User: How does this starting nanobody sit on its target, a DUF732 domain-containing protein from Streptomyces?

Target: MNHTRTAIVIAAAGLLLAGCSSSTPPKVDGRPATAVNPSTSSPDQASDTARKSAAEDAVYVLQARKGDPGDFTNTDPSIITSQGHDICKMLDAGQTVENVVARTQQDFNDKATGALIGAAPALCPQHQAKIDAWTAALN

Starting design: QLQLVESGGGLVQAGGSMRLSCAASGSVEKYRMGWHRQAPGKQRELVAAILAGDIKYDDSVKGRFTISRDNTKNTVYLQMNSLKVEDTAVYYCAREDSLLNPGVYWGQGTQVTVSS

Predicted structure:
Amino acid sequence: MNHTRTAIVIAAAGLLLAGCSSSTPPKVDGRPATAVNPSTSSPDQASDTARKSAAEDAVYVLQARKGDPGDFTNTDPSIITSQGHDICKMLDAGQTVENVVARTQQDFNDKATGALIGAAPALCPQHQAKIDAWTAALN
Amino acid sequence: QLQLVESGGGLVQAGGSMRLSCAASGSVEKYRMGWHRQAPGKQRELVAAILAGDIKYDDSVKGRFTISRDNTKNTVYLQMNSLKVEDTAVYYCAREDSLLNPGVYWGQGTQVTVSS
């Protein structure tokens, strides 16, 4: 039940209950709207989630490379993002930033560790305040 | 699928040296590669890892062991000097993909035995 049907009615003024405006969302791209998968809302949502995750991963990689270009410029992006996702998993599980730093330092030098932790808000923005507090404490 | 094959292990006297090699069936250059060891009755532990210019050693081997790689041969090395009896273990090469699941690809291991 949710979502869509009369949705067209609420979207775009074209709402449809009463008239047609465009609702049909044009635009999509070039595909006709007759693709009939309204009930399978999954493809579009999965596609949007995948693009958002790819965008978050791309930002993480750029920020980690900026923090430690010597270690990360020529590193495969998947290796960089794997560390970032693991850092976020540890924070989501309730570990302190200090414990996550200590764990990361077992595998990486101090500059790489700082870059990987400092970029983590690109993947887990809910931890921004904790990471900022940790960064401020270093100075 | 990546295959890793270690070689170079064997028996050596304490104070001696040995070089281990890990031949990879694919590129090692853009990845973090590591050597781990497992002594009898103990858990497997990281010995050394290399990613670009980031090299990490376990404290017990720092100054005695050197990790390096030859990207044109897709080979990772572990030079072990000043060997001690407590260095006796099976040594494994791995590709280290993440903090929480470090080795997805492992070699079969090579035995290093240090006699006093």

Model: All structures and outcomes here are model predictions, not experimental results. Numbering runs sequentially along each chain, with no antibody scheme.

In the binder's CDR1, Lys30 and Tyr31 meet target Asp76, while Arg32 forms a salt bridge with target Asp107. CDR2 lies against target Asp71, Phe72 and Phe108. In CDR3, Leu99 and Leu100 rest on the target helix bearing Asp86 and Met90.

User: In round one, is the variant with R32H and K56T a poorer binder than the start?

Model: Yes, it is predicted to be far poorer. Binder Arg32 normally touches target Asp107 and Phe108, and binder Lys56 hydrogen-bonds to the backbone of target Gln105. The variant has no reliable pose. Losing positive charge beside an acidic residue may matter, but the two replacements cannot be separated.

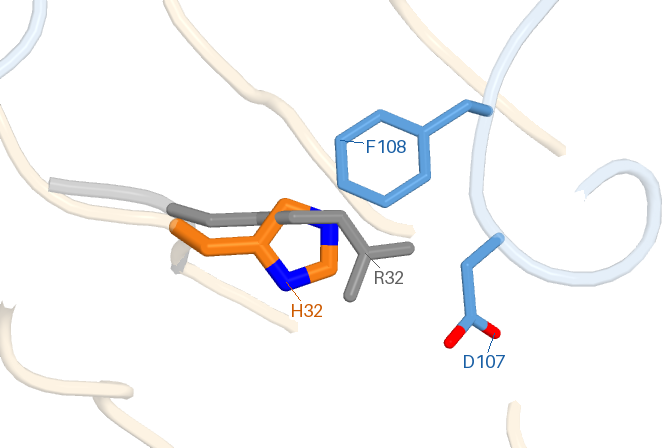
R32H laid onto the earlier pose near target Asp107 and Phe108, with the old side chain gray, the new one orange and target residues blue. Each close-up shows one of several predicted models, with close polar atoms joined by dashes; some don't hold up in repeat predictions, and the text doesn't count them.

User: What's E96R likely to do to binding?

Model: Likely nothing, so the start stays. Binder Glu96 only grazes target Ile79. Arginine gains a salt bridge to target Asp107 but approaches positively charged Arg103. The pose shifts and CDR1 loses contacts with target Asn74 and Asp76, perhaps cancelling the gain.

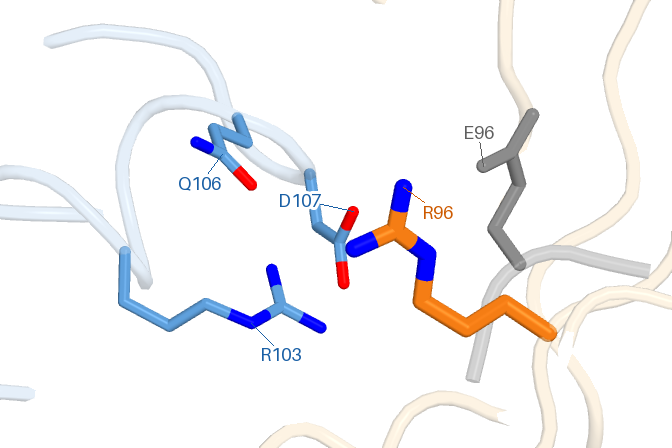
E96R near target Arg103, Gln106 and Asp107, with the old binder laid onto the new pose.

User: Weaker or stronger: the binder with E29S?

Model: Stronger, as modelled, making this the best design so far. Glutamate's hydrogen bond to target Asn74 gives way to a faint touch. Binder Lys56 now packs against target Phe108, and binder Asp54 stops pressing on target Asp71. Easing that acidic pairing could be an indirect benefit.

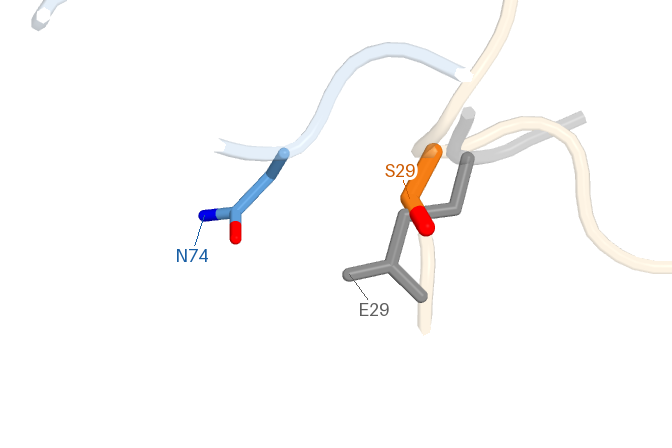
E29S beside target Asn74.

User: With Ser29 in place, what verdict would you give E96R?

Model: Unfavourable; predicted binding goes down, and Glu96 stays. Arginine again trades a light touch on target Ile79 for a salt bridge to Asp107, close to Arg103. The shifted binder gains CDR2 contacts with target Thr75 and Asn109 but loses CDR1 hydrogen bonds to Asp76, apparently a poor exchange here.

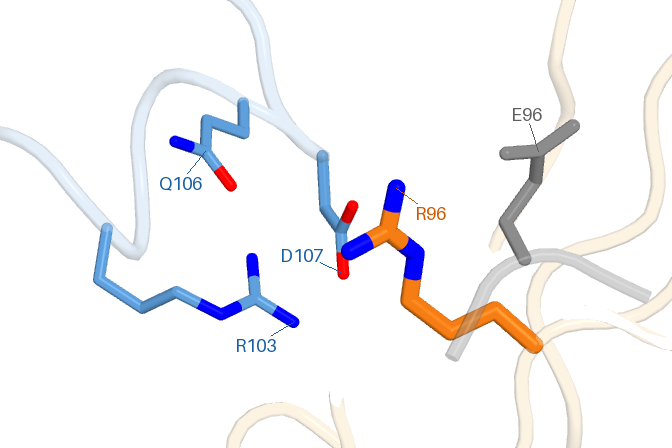
E96R with target Arg103, Gln106 and Asp107, the old binder overlaid on the new pose.

User: Is the R32K variant a poorer binder than the best design so far?

Model: Yes, much poorer in the prediction, with no dependable placement. Lysine keeps the charge, so charge alone seems insufficient. Arginine's flat, branched tip may be needed to reach both the side chain and backbone of target Asp107 while lying against Phe108.

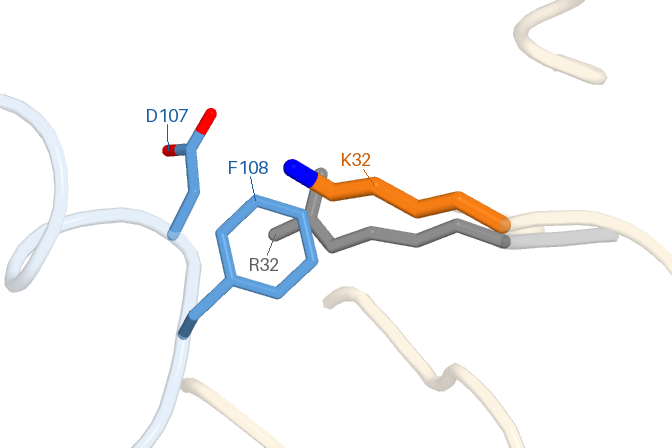
R32K laid onto the earlier pose beside target Asp107 and Phe108.

User: What are D54Y and K56P likely to do together?

Model: Likely diminish binding sharply. Binder Asp54 and Lys56 hydrogen-bond to the target backbone at Gln105, Phe108 and Asn109, whereas the variant finds no convincing pose. Tyrosine may crowd the site, and proline cannot supply lysine's hydrogen bonds; either could be responsible.

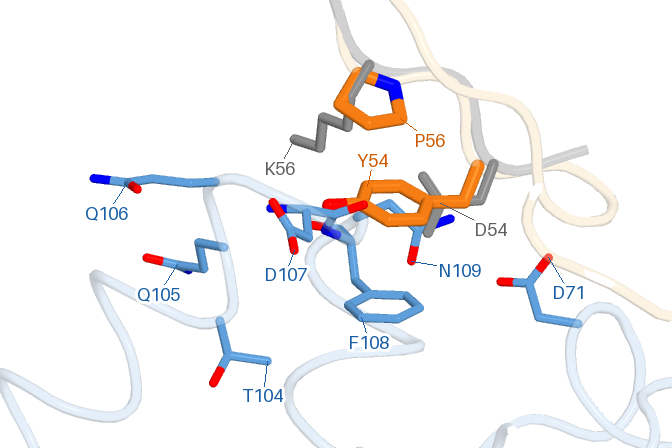
D54Y and K56P laid onto the earlier pose near target Asp71 and Thr104 through Asn109.

User: Weaker or stronger with L51A?

Model: Far weaker, by prediction. Binder Leu51 nestles against target Phe72, Thr75 and Phe108. Alanine is probably too short to fill this largely hydrophobic patch, and the variant's placement is uncertain.

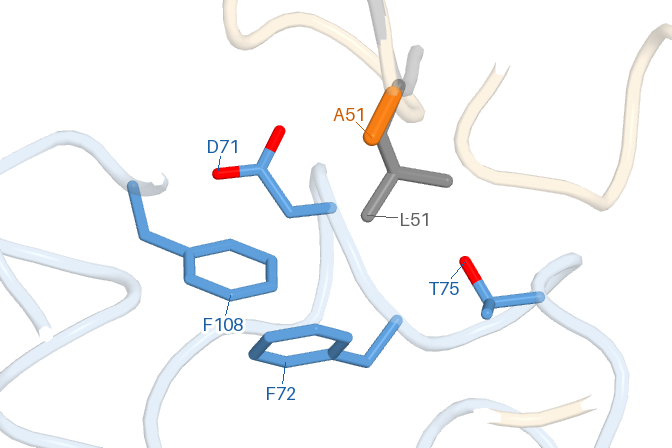
L51A laid onto the earlier pose among target Asp71, Phe72, Thr75 and Phe108.

User: What verdict would you give S98Y?

Model: Very unfavourable; computed binding falls steeply. Binder Ser98 sits against target Ser82 and hydrogen-bonds to Asp86. An aromatic ring may not fit so near that helix, though there is no trustworthy pose to confirm it.

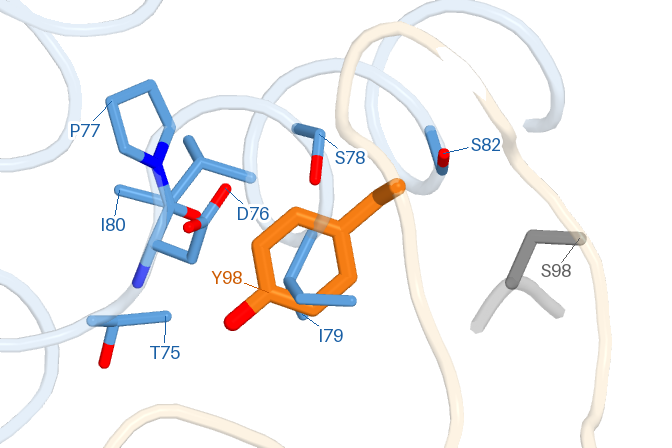
S98Y laid onto the earlier pose near target Thr75 through Ile80 and Ser82.

User: Does combining D54S and E96R give a poorer binder?

Model: No, a far better one is predicted, and both replacements carry forward. Binder Ser54 removes a negative charge beside target Asp71 and hydrogen-bonds to Asn109's side chain as well as its backbone. Binder Arg96 pairs with target Asp107. The pose shifts, giving up CDR1 contacts with target Asp76 for CDR2 contacts with Asp71, Phe72 and Thr75.

E96R alone hurts this same design in round four, so D54S makes the difference, plausibly by relieving repulsion. Whether it needs Arg96 is unknown.

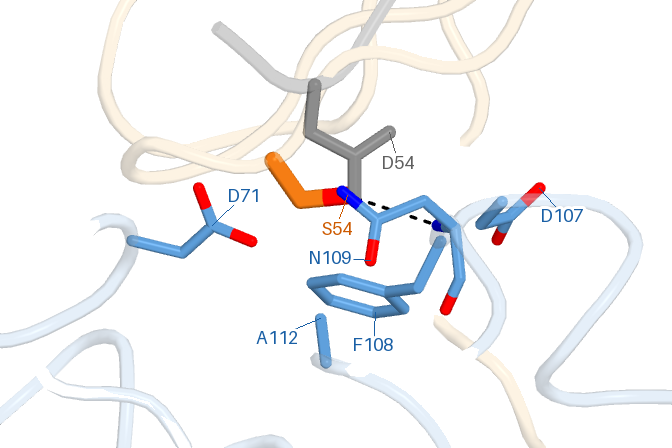
D54S among target Asp71, Asp107, Phe108, Asn109 and Ala112.

User: What are L99F and L100V likely to do?

Model: Likely diminish binding greatly. Binder Leu99 fits between target helices, touching Ile87, Met90 and Thr104, while binder Leu100 covers target Asp86, Lys89 and Met90. The variant cannot be placed reliably. Phenylalanine may be too bulky, valine too short, or both.

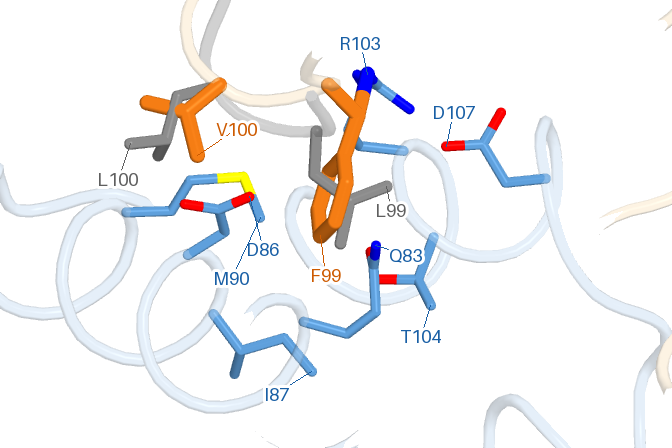
L99F and L100V near target Gln83, Asp86, Ile87, Met90 and Arg103.

User: Weaker or stronger with V104L?

Model: Stronger in the model, so it joins the best design so far. Neither side chain touches the target consistently. Binder Arg96 gains packing against target Asp107, and binder Leu99 against target Arg103. Leucine may help position CDR3, but no direct contact explains the gain.

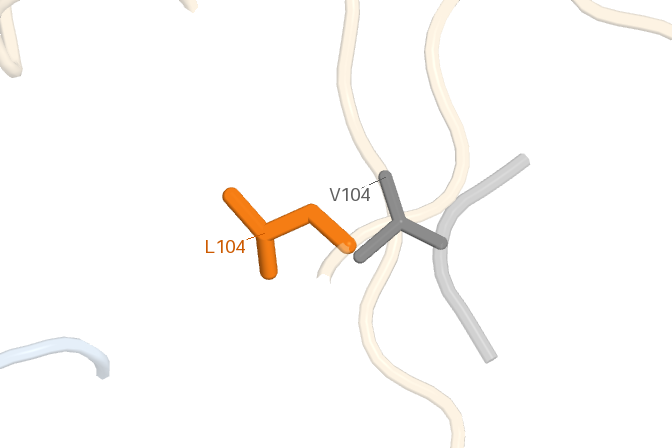
V104L, with no target residue close enough to draw.

User: What verdict would you give R32N with S98H?

Model: Strongly unfavourable; expected binding drops a long way. Binder Asn32 loses arginine's salt bridge to target Asp107 and its hydrogen bond to the Gln106 backbone. Binder position 98 only brushes target Asp86 with either residue. That points toward R32N, although this round does not isolate it.

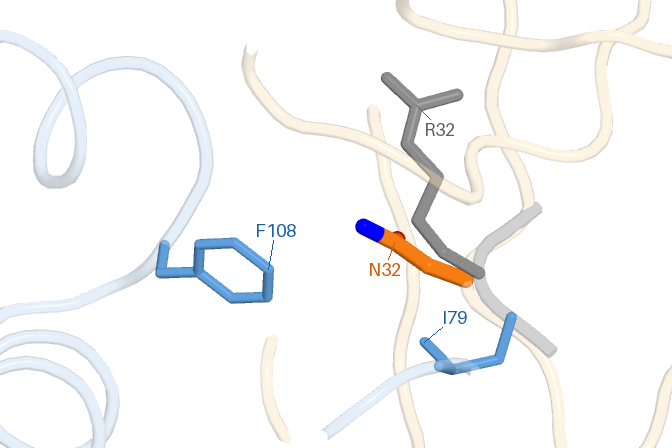
R32N near target Ile79 and Phe108, with the old binder laid onto the new pose.

User: Is the G53Y variant a poorer binder?

Model: No, it is predicted to be about equivalent, and Gly53 stays. Glycine's backbone hydrogen-bonds to target Asp71 and Thr75, whereas tyrosine lies against those residues and Asn74. The added packing may roughly repay the lost bonds.

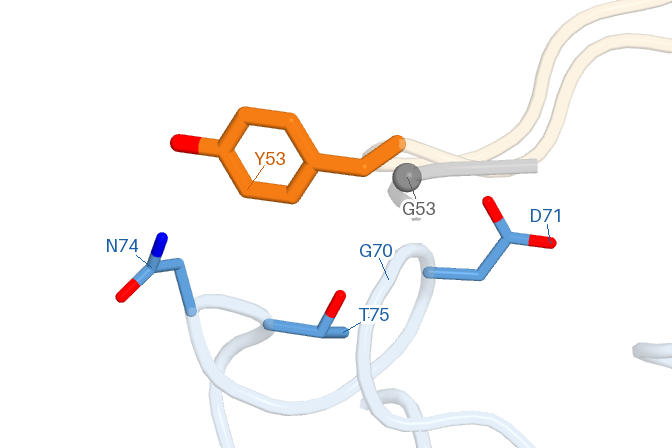
G53Y beside target Gly70, Asp71, Asn74 and Thr75.

User: What are S54E and L99M likely to do?

Model: Likely diminish binding severely. Binder Glu54 restores negative charge near target Asp71 and loses serine's hydrogen bonds to Asn109. Binder Arg32 also loses some contacts. Binder Met99 keeps most of leucine's, so S54E is the likelier cause, though neither replacement appears alone.

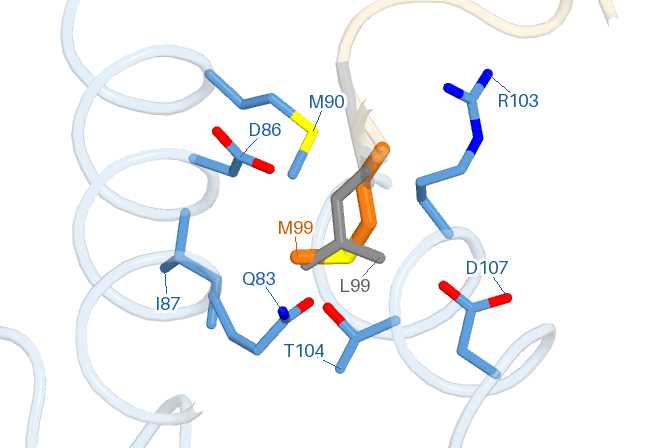
L99M among target Gln83, Asp86, Ile87, Met90, Arg103, Thr104 and Asp107.

User: Weaker or stronger with I55L?

Model: Neither, as computed, so Ile55 stays. Both residues hydrogen-bond to target Asn109 through their backbone, which probably explains why the replacement matters little.

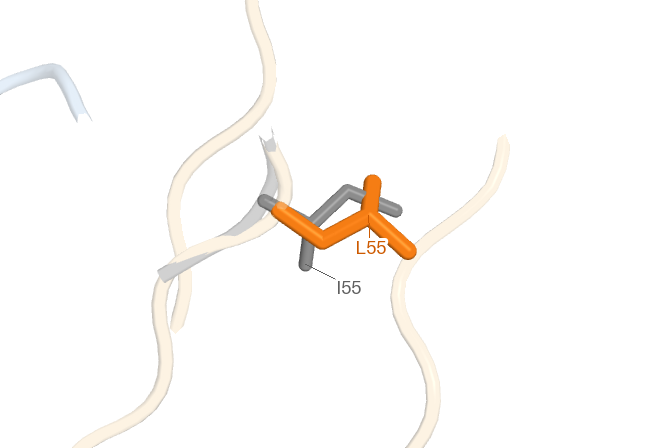
I55L with the old binder laid onto the new pose and no target residue close enough to draw.

User: Which design ranks highest overall?

Model: The one carrying E29S, D54S, E96R and V104L. It is predicted to bind far better than the start, with a confidently modelled interface.

Its sequence is: QLQLVESGGGLVQAGGSMRLSCAASGSVSKYRMGWHRQAPGKQRELVAAILAGSIKYDDSVKGRFTISRDNTKNTVYLQMNSLKVEDTAVYYCARRDSLLNPGLYWGQGTQVTVSS

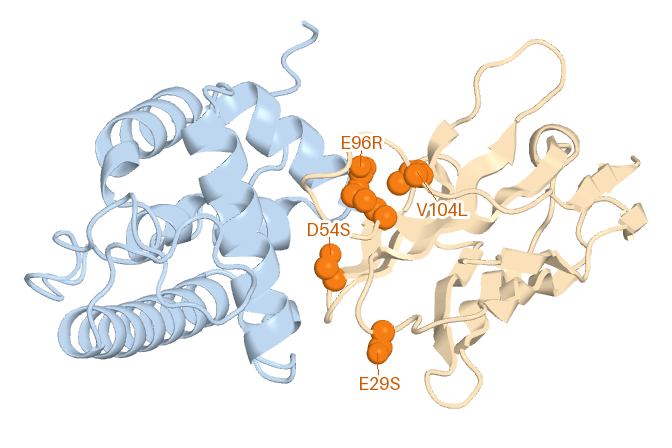
The whole final complex, with the target pale blue, the binder pale orange and side chains that differ from the start as orange spheres.

User: What does this target want from a binder?

Model: The predictions favour arginine at binder position 32, facing target Asp107; even lysine is a poor substitute. They favour a small, neutral hydrogen-bonding residue at binder position 54, near target Asp71 and Asn109. Binder Arg96 also reaches Asp107, but features in an improvement only alongside Ser54.

Binder Leu51 supplies hydrophobic packing against target Ile79 and Phe108. Binder Leu99 and Leu100 cover the helical face and Lys56 bonds to the target backbone, though the evidence for these three comes from paired replacements. Binder Ser29 and Leu104 seem to help indirectly.

On the binder, the predictions argue against acidic residues at position 54, shrinking Leu51, placing tyrosine at 98 and giving up Arg32.